Biochemist: The site on MmpS5, a mycobacterial protein, mixes aromatic rings and prolines with charged side chains, so a binder must cover greasy patches without stranding polar groups. What are the starting sequences?

The target: GPLGSDDPEPFDPKVVTYEIFGTPGAVVDINYLDLDARTQRVNDVTLPWSITLSTTAPSALAHIVAQGNADHIGCRIIVDGELRVESVSTGVNAQTYCIEKSA

The starting nanobody: QVQLVESGGGLVQAGGSLRLSCAASGFTFKLSDMYWYRQAPGKEREWVAAISLSLALIEYADSVKGRFTISRDNAKNTVYLQMNSLKPEDTAVYYCYVYKSGDYWGQGTQVTVSA

In silico complex, binder last:
């Protein structure tokens, strides 16, 4: 039978993509927060790399760090198809990080 | 589905120029980094050039620096490789490449540089 028409509609999914780019073929270690604020670690990753996550929460903290043997290393956070933050680092064993506090 | 179609290859004498194009579809081109690779007979495929979506990184393999220029036209969903001062060692099949949750390659276009 029908439930009340006042039931709240679920949020459209929020889609967050993390991207790590830089010198092609470089090998890096990545640490990122999933959209439940749990730390995820991916080691020995060959650039380029990405992961796409989704949530029905109204907001989420998005944070990613990468470091490795790239001459150039960059990160991006894309939320619902829009670029929110990008950072590029250079140098030996460069580290890049990107944070979007209200993804 | 992701599609990449290269064109502009051909036969050219050493010292000459060619411009390669890669028409892209099936993904959001303006939010993608684009790459050129090449493969000579009997050799492994090697990276040639990269262009980031924001143009913050434009990089070239050492063997082509100063001679090749990568560019993009987001309105046409197309990445280009301008190849100048071509040498016989540039002879290869040239591939357009994108990474979007996986590796995607074009069919390639043959470039042949004669002495």
């Amino acid at each position: 039978g029908p439930l009340g028409s006042d039931d709240p509609e679920p949020f459209d999914p929020k889609v967050v993509t993390y991207e790590i780019f830089g010198t092609p073929g470089a090998v890096v270690d990545i640490n990122y927060l999933d959209l439940d604020a749990r730390t995820q670690r991916v080691n020995d990753v060959t650039l380029p790399w990405s992961i796409t996550l989704s949530t029905t929460a109204p907001s989420a903290l998005a944070h990613i760090v990468a470091q490795g043997n790239a001459d150039h290393i960059g990160c991006r956070i894309i939320v619902d198809g829009e670029l929110r933050v990008e950072s590029v680092s250079t140098g030996v064993n460069a580290q890049t990080y990107c944070i979007e506090k209200s993804a | 589905q992701v599609q990449l179609v290269e064109s502009g290859g051909g036969l050219v004498q050493a010292g000459g120029s060619l411009r390669l194009s890669c028409a892209a579809s099936g993904f959001t081109f303006k939010l993608s980094d684009m790459y050129w690779y090449r493969q000579a007979p009997g050799k492994e495929r090697e990276w040639v050039a990269a262009i980031s979506l924001s143009l913050a990184l434009i990089e070239y393999a050492d063997s082509v620096k100063g001679r090749f220029t990568i560019s993009r036209d987001n309105a046409k969903n197309t990445v280009y490789l301008q190849m100048n001062s071509l040498k016989p060692e540039d002879t290869a099949v040239y591939y357009c490449y994108v990474y979007k949750s996986g590796d995607y390659w074009g069919q390639g276009t043959q470039v042949t540089v004669s002495a």

Structural biologist: Every structure and outcome here is a model prediction, not a measurement. Numbering runs sequentially along each chain, without an antibody scheme. Each step is compared with the current lead, initially this nanobody.

Biochemist: The first step is Tyr99Gly, in the binder's CDR3. What happens?

Structural biologist: Predicted affinity falls. The tyrosine lies against the target's Pro48 and Trp49, whereas glycine keeps no steady contact. Aromatic rings pair well with proline, so the loss probably reflects nonpolar surface left uncovered.

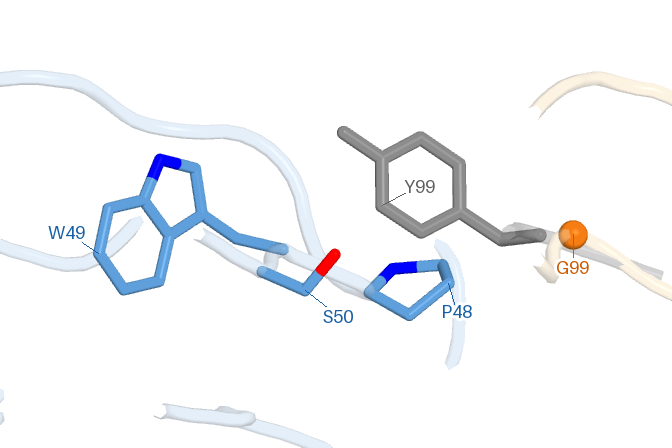
Tyr99Gly beside Pro48, Trp49 and Ser50, with the old side chain gray, the new one orange and target residues blue. These views use one predicted model apiece and draw its polar contacts as dashes; some don't hold up in repeat predictions, and the text doesn't count them.

Biochemist: And Leu31Gln, in CDR1?

Structural biologist: That edit is computed to be strongly unfavorable. Leucine rests on the target's Gly81, in a loop. With glutamine the complex cannot be placed reliably, so there are no new contacts to read. A polar amide may be a poor substitute for that hydrophobic cover.

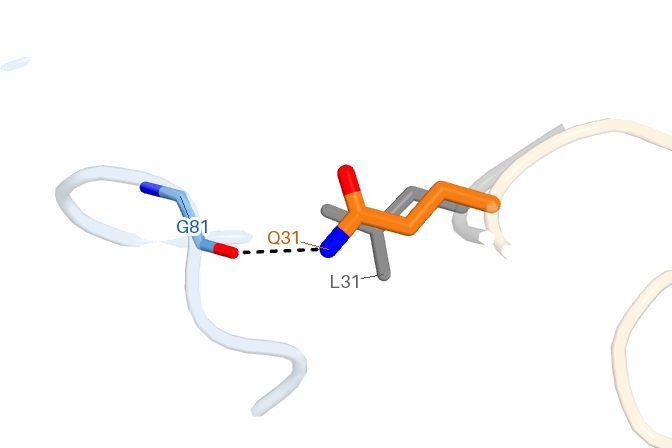
Leu31Gln next to the target's Gly81.

Biochemist: What about Ser52Gly, in CDR2?

Structural biologist: The variant is predicted to bind far more weakly. Serine only grazes the target's Phe21 and Arg76, and the glycine version has no dependable binding geometry. Such light contact hardly explains the loss; perhaps serine helps hold the loop's shape.

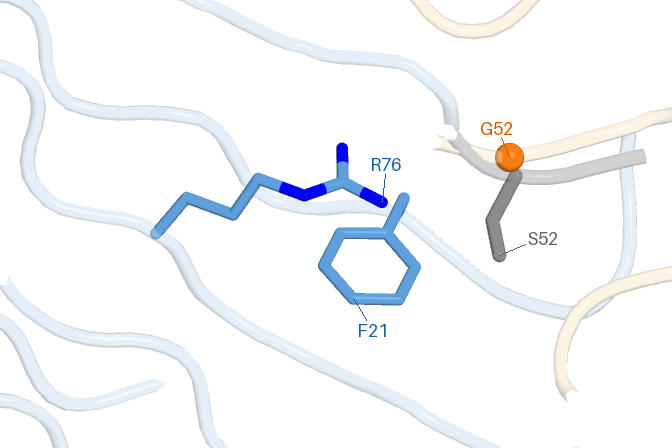
Ser52Gly with the target's Phe21 and Arg76.

Biochemist: How does Tyr97Met, at the base of CDR3, fare?

Structural biologist: Predicted affinity rises sharply, and this becomes the current lead. Tyrosine merely brushes the target's Pro48, and methionine makes no lasting target contact. Elsewhere, the binder's Glu59 trades a hydrogen bond to the target's His72 for one to the Thr23 backbone. A slimmer, flexible side chain may let the surfaces settle differently, though the contacts leave the size of the gain unexplained.

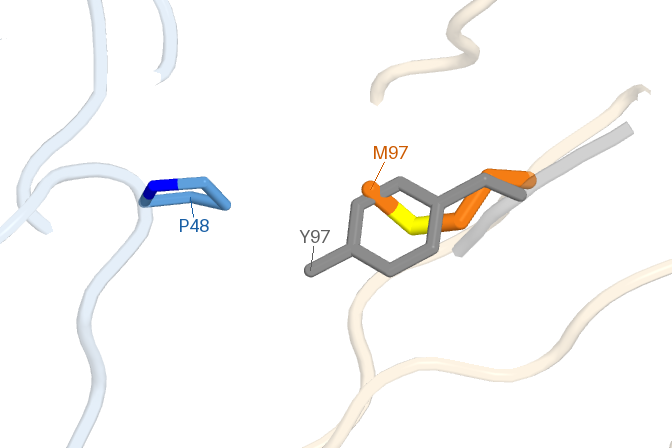
Tyr97Met near the target's Pro48.

Biochemist: With Met97 in place, what does Ala56Tyr do in CDR2?

Structural biologist: It is computed to be unfavorable. Alanine lightly touches the target's Glu86 and Val88, while tyrosine only skims Glu86. The large ring apparently finds no useful surface here, and the touch on Val88 disappears.

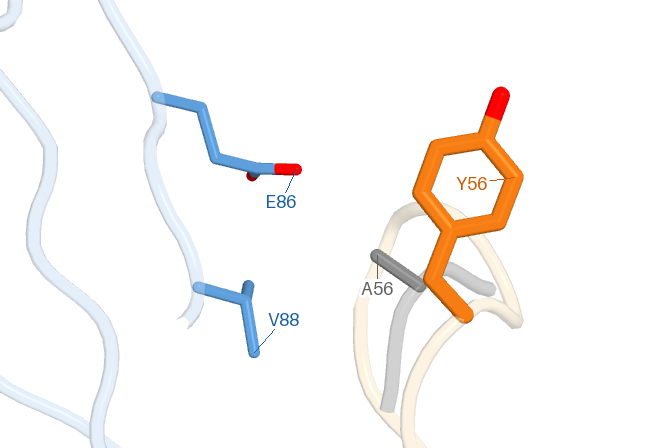
Ala56Tyr beside the target's Glu86 and Val88.

Biochemist: Next comes Tyr35Trp, in CDR1.

Structural biologist: Predicted affinity falls steeply. Tyrosine lies against both Pro24 and Pro48 of the target, but tryptophan keeps only Pro48. The binder's Glu59 also leaves the target's Thr23 and again hydrogen-bonds to His72. The wider ring seems to disturb the fit beyond its own position.

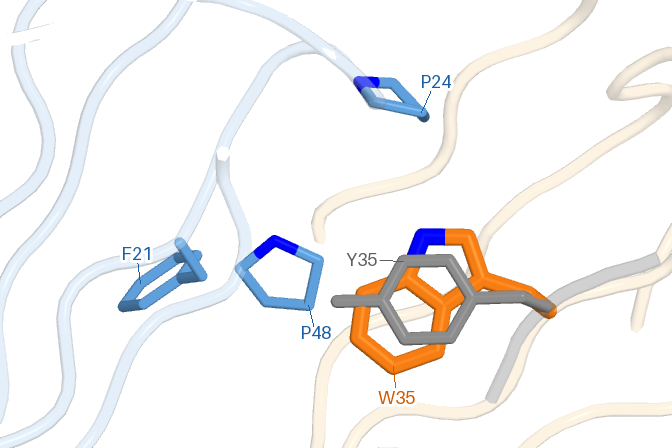
Tyr35Trp among the target's Phe21, Pro24 and Pro48.

Biochemist: And Tyr35Met, at the same position?

Structural biologist: This design is predicted to bind much more weakly, and its placement on the target is uncertain. Methionine is hydrophobic but offers no flat face to Pro24 and Pro48. Taken with tryptophan, that suggests tyrosine's particular size and shape matter.

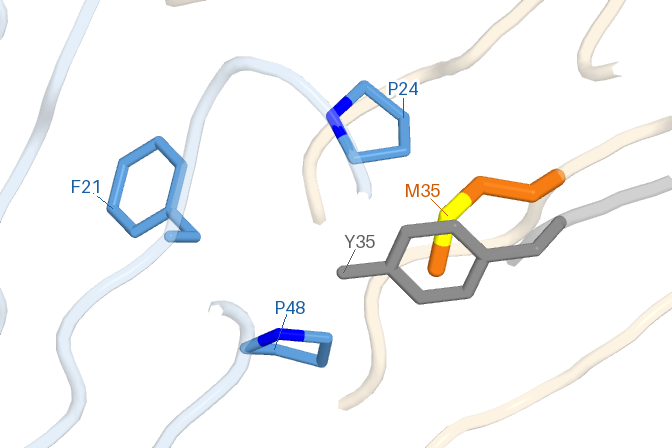
Tyr35Met with the target's Phe21, Pro24 and Pro48.

Biochemist: Back in CDR3, what comes of Tyr99Asp?

Structural biologist: The edit is computed to be highly unfavorable. In the current lead, tyrosine spans the target's Pro48, Trp49 and Ser50; aspartate reaches only Pro48. Besides losing coverage, it puts a charge against largely nonpolar surface, which probably carries a cost in displaced water.

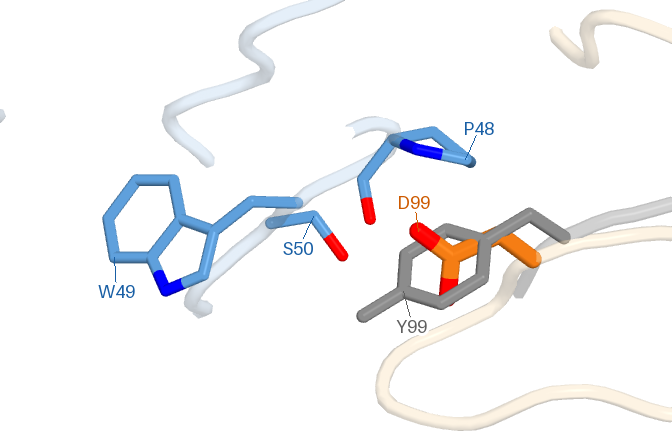
Tyr99Asp facing the target's Pro48, Trp49 and Ser50.

Biochemist: What does Ser52Pro do?

Structural biologist: Predicted affinity falls a long way. Serine now sits snugly against the target's Phe21, while proline makes only glancing contact with Phe21 and Arg76. The binder's Leu57 also shifts from the target's Gly22 toward Val88. Glycine loosens a backbone and proline constrains it, so both results would fit a loop that depends on serine's geometry.

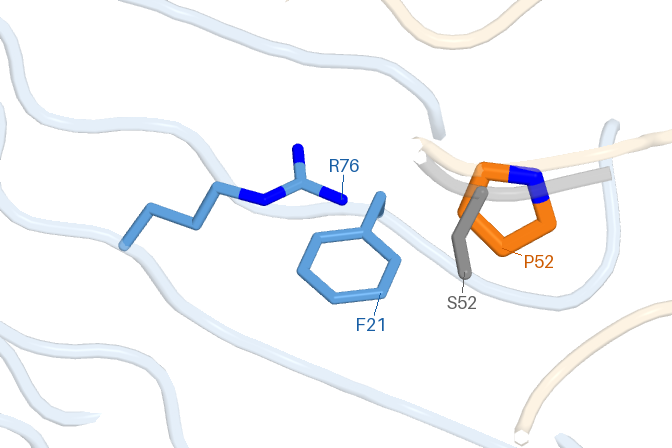
Ser52Pro beside the target's Phe21 and Arg76.

Biochemist: Further along CDR2, how about Leu57Ala?

Structural biologist: The nanobody is predicted to bind more weakly. Leucine nestles against the target's Phe21, Gly22 and His72, and alanine holds none of them steadily. The binder's Glu59 picks up a hydrogen bond to His72, but that apparently cannot replace the hydrophobic packing.

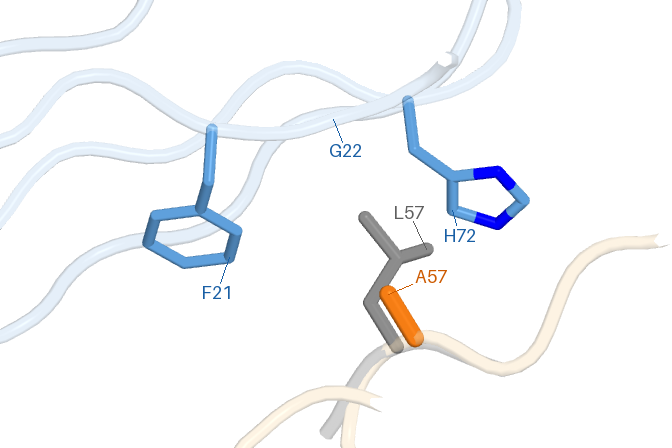
Leu57Ala with the target's Phe21, Gly22 and His72.

Biochemist: And Glu59Pro, also in CDR2?

Structural biologist: That is computed to be favorable, and it joins Met97 in the current lead. Glutamate hydrogen-bonds to the target's Thr23, backbone included, and leans on Thr23 and His72. Proline keeps only the His72 contact. However, the binder's Ala56 now meets the target's Val88, and Leu57 exchanges Gly22 for Ile73 and Val88. Better nonpolar packing plausibly outweighs hydrogen bonds that had to compete with water.

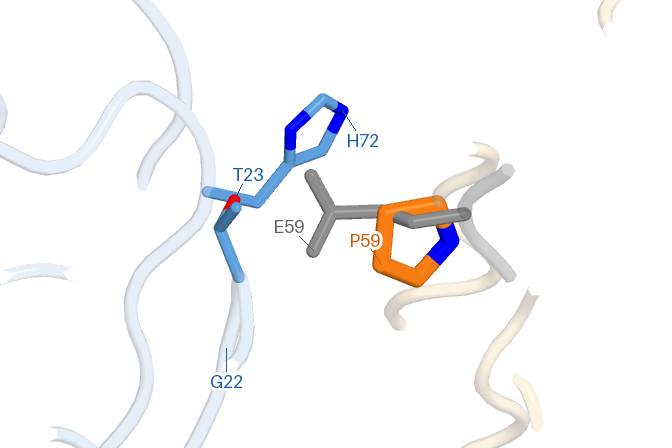
Glu59Pro near the target's Gly22, Thr23 and His72.

Biochemist: On that background, what follows from Ser54Tyr, in CDR2?

Structural biologist: Predicted affinity falls heavily. Serine donates a hydrogen bond to the target's Glu86, and with tyrosine no trustworthy arrangement emerges. Tyrosine also has a hydroxyl, but carries it on a bulky ring, probably too far out to serve the same role.

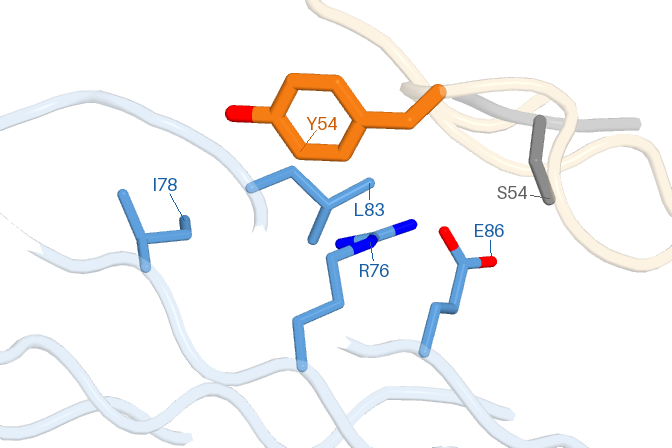
Ser54Tyr among the target's Arg76, Ile78, Leu83 and Glu86.

Biochemist: What about Ser54Asn?

Structural biologist: Predicted affinity is essentially unchanged, so the current lead keeps serine. Asparagine preserves the hydrogen bond to the target's Glu86, as a compact amide donor can. The binder's Ala50 gains contact with the target's Pro24, without evident benefit.

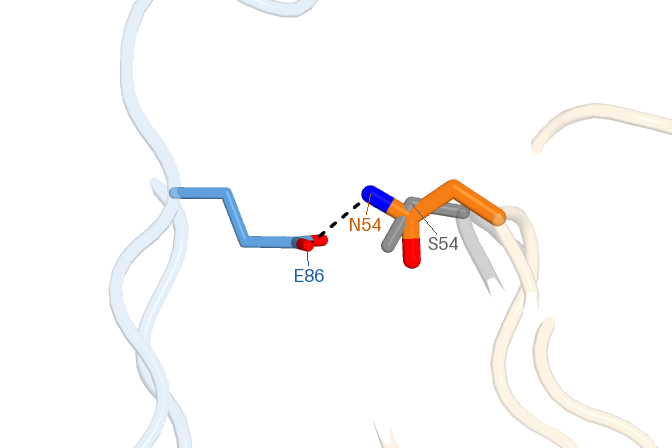
Ser54Asn next to the target's Glu86.

Biochemist: How does Tyr35Trp behave now that Pro59 is present?

Structural biologist: It is again computed to be strongly unfavorable. This time tryptophan retains both Pro24 and Pro48, but the binder's framework Trp47 loses the target's Thr23, and Leu57 loses Ile73. On both backgrounds, then, the extra bulk seems to cost other residues their contacts.

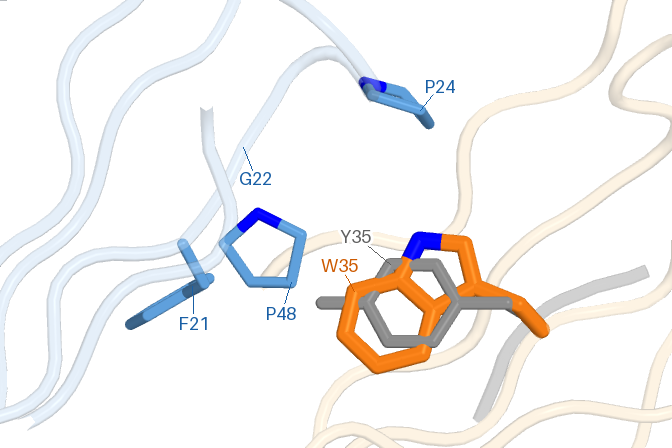
Tyr35Trp with the target's Phe21, Gly22, Pro24 and Pro48.

Biochemist: And Ser54Thr?

Structural biologist: The variant is predicted to bind about as tightly as the current lead, and is not carried forward. Threonine keeps the hydrogen bond to the target's Glu86 and also presses against that residue. The added methyl appears tolerated but contributes little.

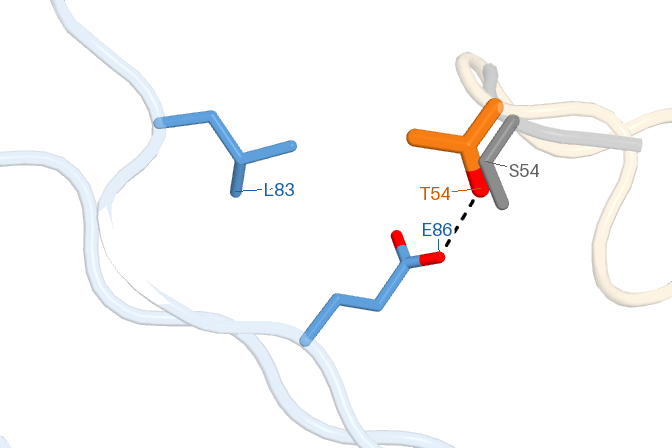
Ser54Thr beside the target's Leu83 and Glu86.

Biochemist: Returning to CDR1, what is the effect of Asp33Ala?

Structural biologist: Predicted affinity falls markedly. Aspartate forms a salt bridge with the target's Arg76 and sits against Phe21. The alanine variant cannot be positioned with confidence. Removing the carboxylate likely deprives the arginine of a charge partner that helps orient the nanobody.

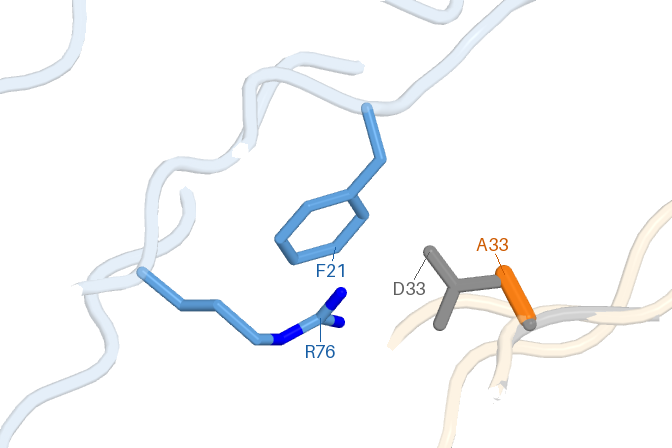
Asp33Ala laid onto the earlier design's pose, with the target's Phe21 and Arg76.

Biochemist: What happens with Tyr99Thr?

Structural biologist: It is computed to be unfavorable. Threonine holds on to the target's Pro48 but gives up Trp49 and Ser50. Like glycine and aspartate, it seems too small to cover this patch. The two neutral replacements cost less than aspartate, consistent with an extra penalty for charge.

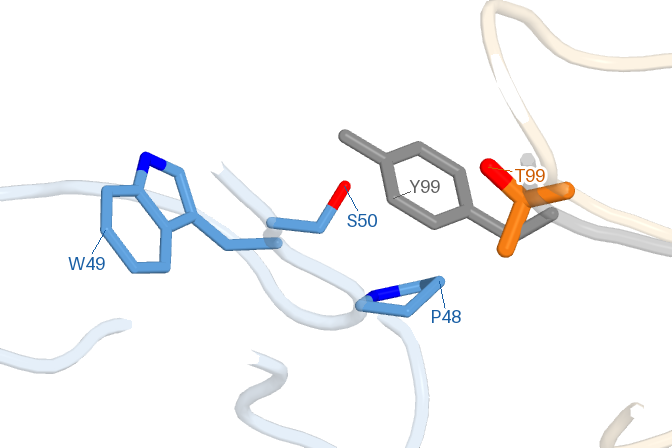
Tyr99Thr facing the target's Pro48, Trp49 and Ser50.

Biochemist: And Ser54Lys?

Structural biologist: The design is predicted to bind far more weakly. Lysine might seem a natural partner for the target's Glu86, but the serine's hydrogen bond is lost and the whole nanobody shifts. Lysine lands against Pro48, with a backbone hydrogen bond to Ser50. The binder's Trp47 moves from Thr23 and Pro24 to His72, its Met97 and Tyr99 meet Pro24, and its Ser52 leaves Phe21. As with tyrosine, the side chain is probably too long for the original fit.

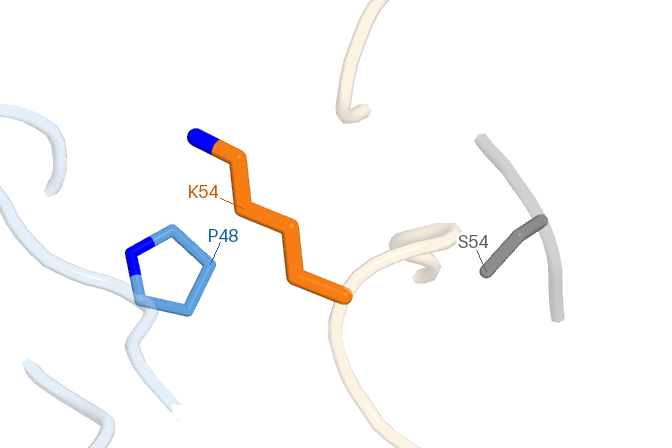
Ser54Lys with the target's Pro48, the old binder laid onto the new pose.

Biochemist: What about its CDR2 neighbor, Leu53Asn?

Structural biologist: Predicted affinity falls substantially. Leucine lies along the target's Arg76, and asparagine leaves the binding arrangement unresolved. Although arginine is charged, its stem and flat face accept nonpolar contact, which a short polar amide probably supplies poorly.

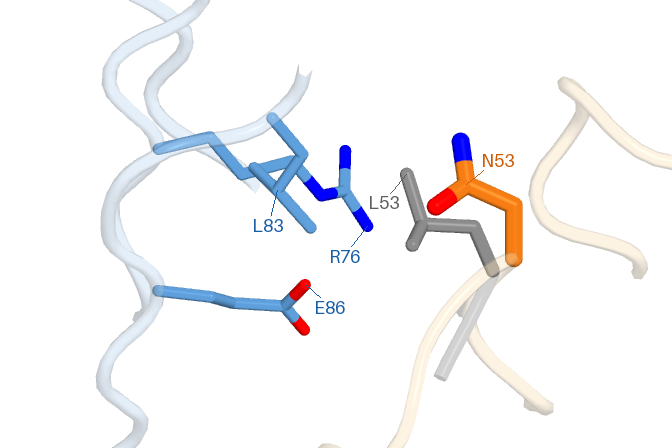
Leu53Asn near the target's Arg76, Leu83 and Glu86.

Biochemist: Which design comes out best overall?

Structural biologist: The one carrying Tyr97Met and Glu59Pro. It is predicted to bind far more tightly than the starting nanobody, with a confidently modelled interface.

Its sequence: QVQLVESGGGLVQAGGSLRLSCAASGFTFKLSDMYWYRQAPGKEREWVAAISLSLALIPYADSVKGRFTISRDNAKNTVYLQMNSLKPEDTAVYYCMVYKSGDYWGQGTQVTVSA

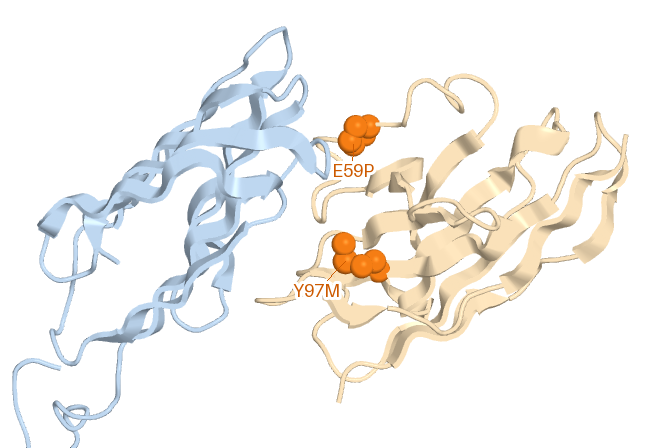
The final complex, with the target pale blue, the binder pale orange, and the side chains changed by Tyr97Met and Glu59Pro as orange spheres.

Biochemist: So what does this target want from a binder?

Structural biologist: The predictions favor tyrosines over its proline-bearing patch: the binder's Tyr35 against Pro24 and Pro48, and Tyr99 across Pro48, Trp49 and Ser50, with the framework Trp47 covering Thr23 and Pro24. The target's Arg76 is well served by an acid at binder position 33 and a leucine at 53. Its Glu86 suits a compact, neutral hydrogen-bond donor at 54, whether serine, threonine or asparagine.

They also favor the binder's Leu57 against Phe21, His72, Ile73 and Val88, supported by a small residue at 56 and proline at 59. Serine is preferred at 52, leucine at 31, and methionine over tyrosine at 97, even without steady target contact. The changes to avoid, on these predictions, are long or bulky side chains at 54, a large ring at 56, tryptophan or methionine at 35, glycine or proline at 52, amides at 31 or 53, and shrinking the residues at 33, 57 or 99, especially to an acid at 99.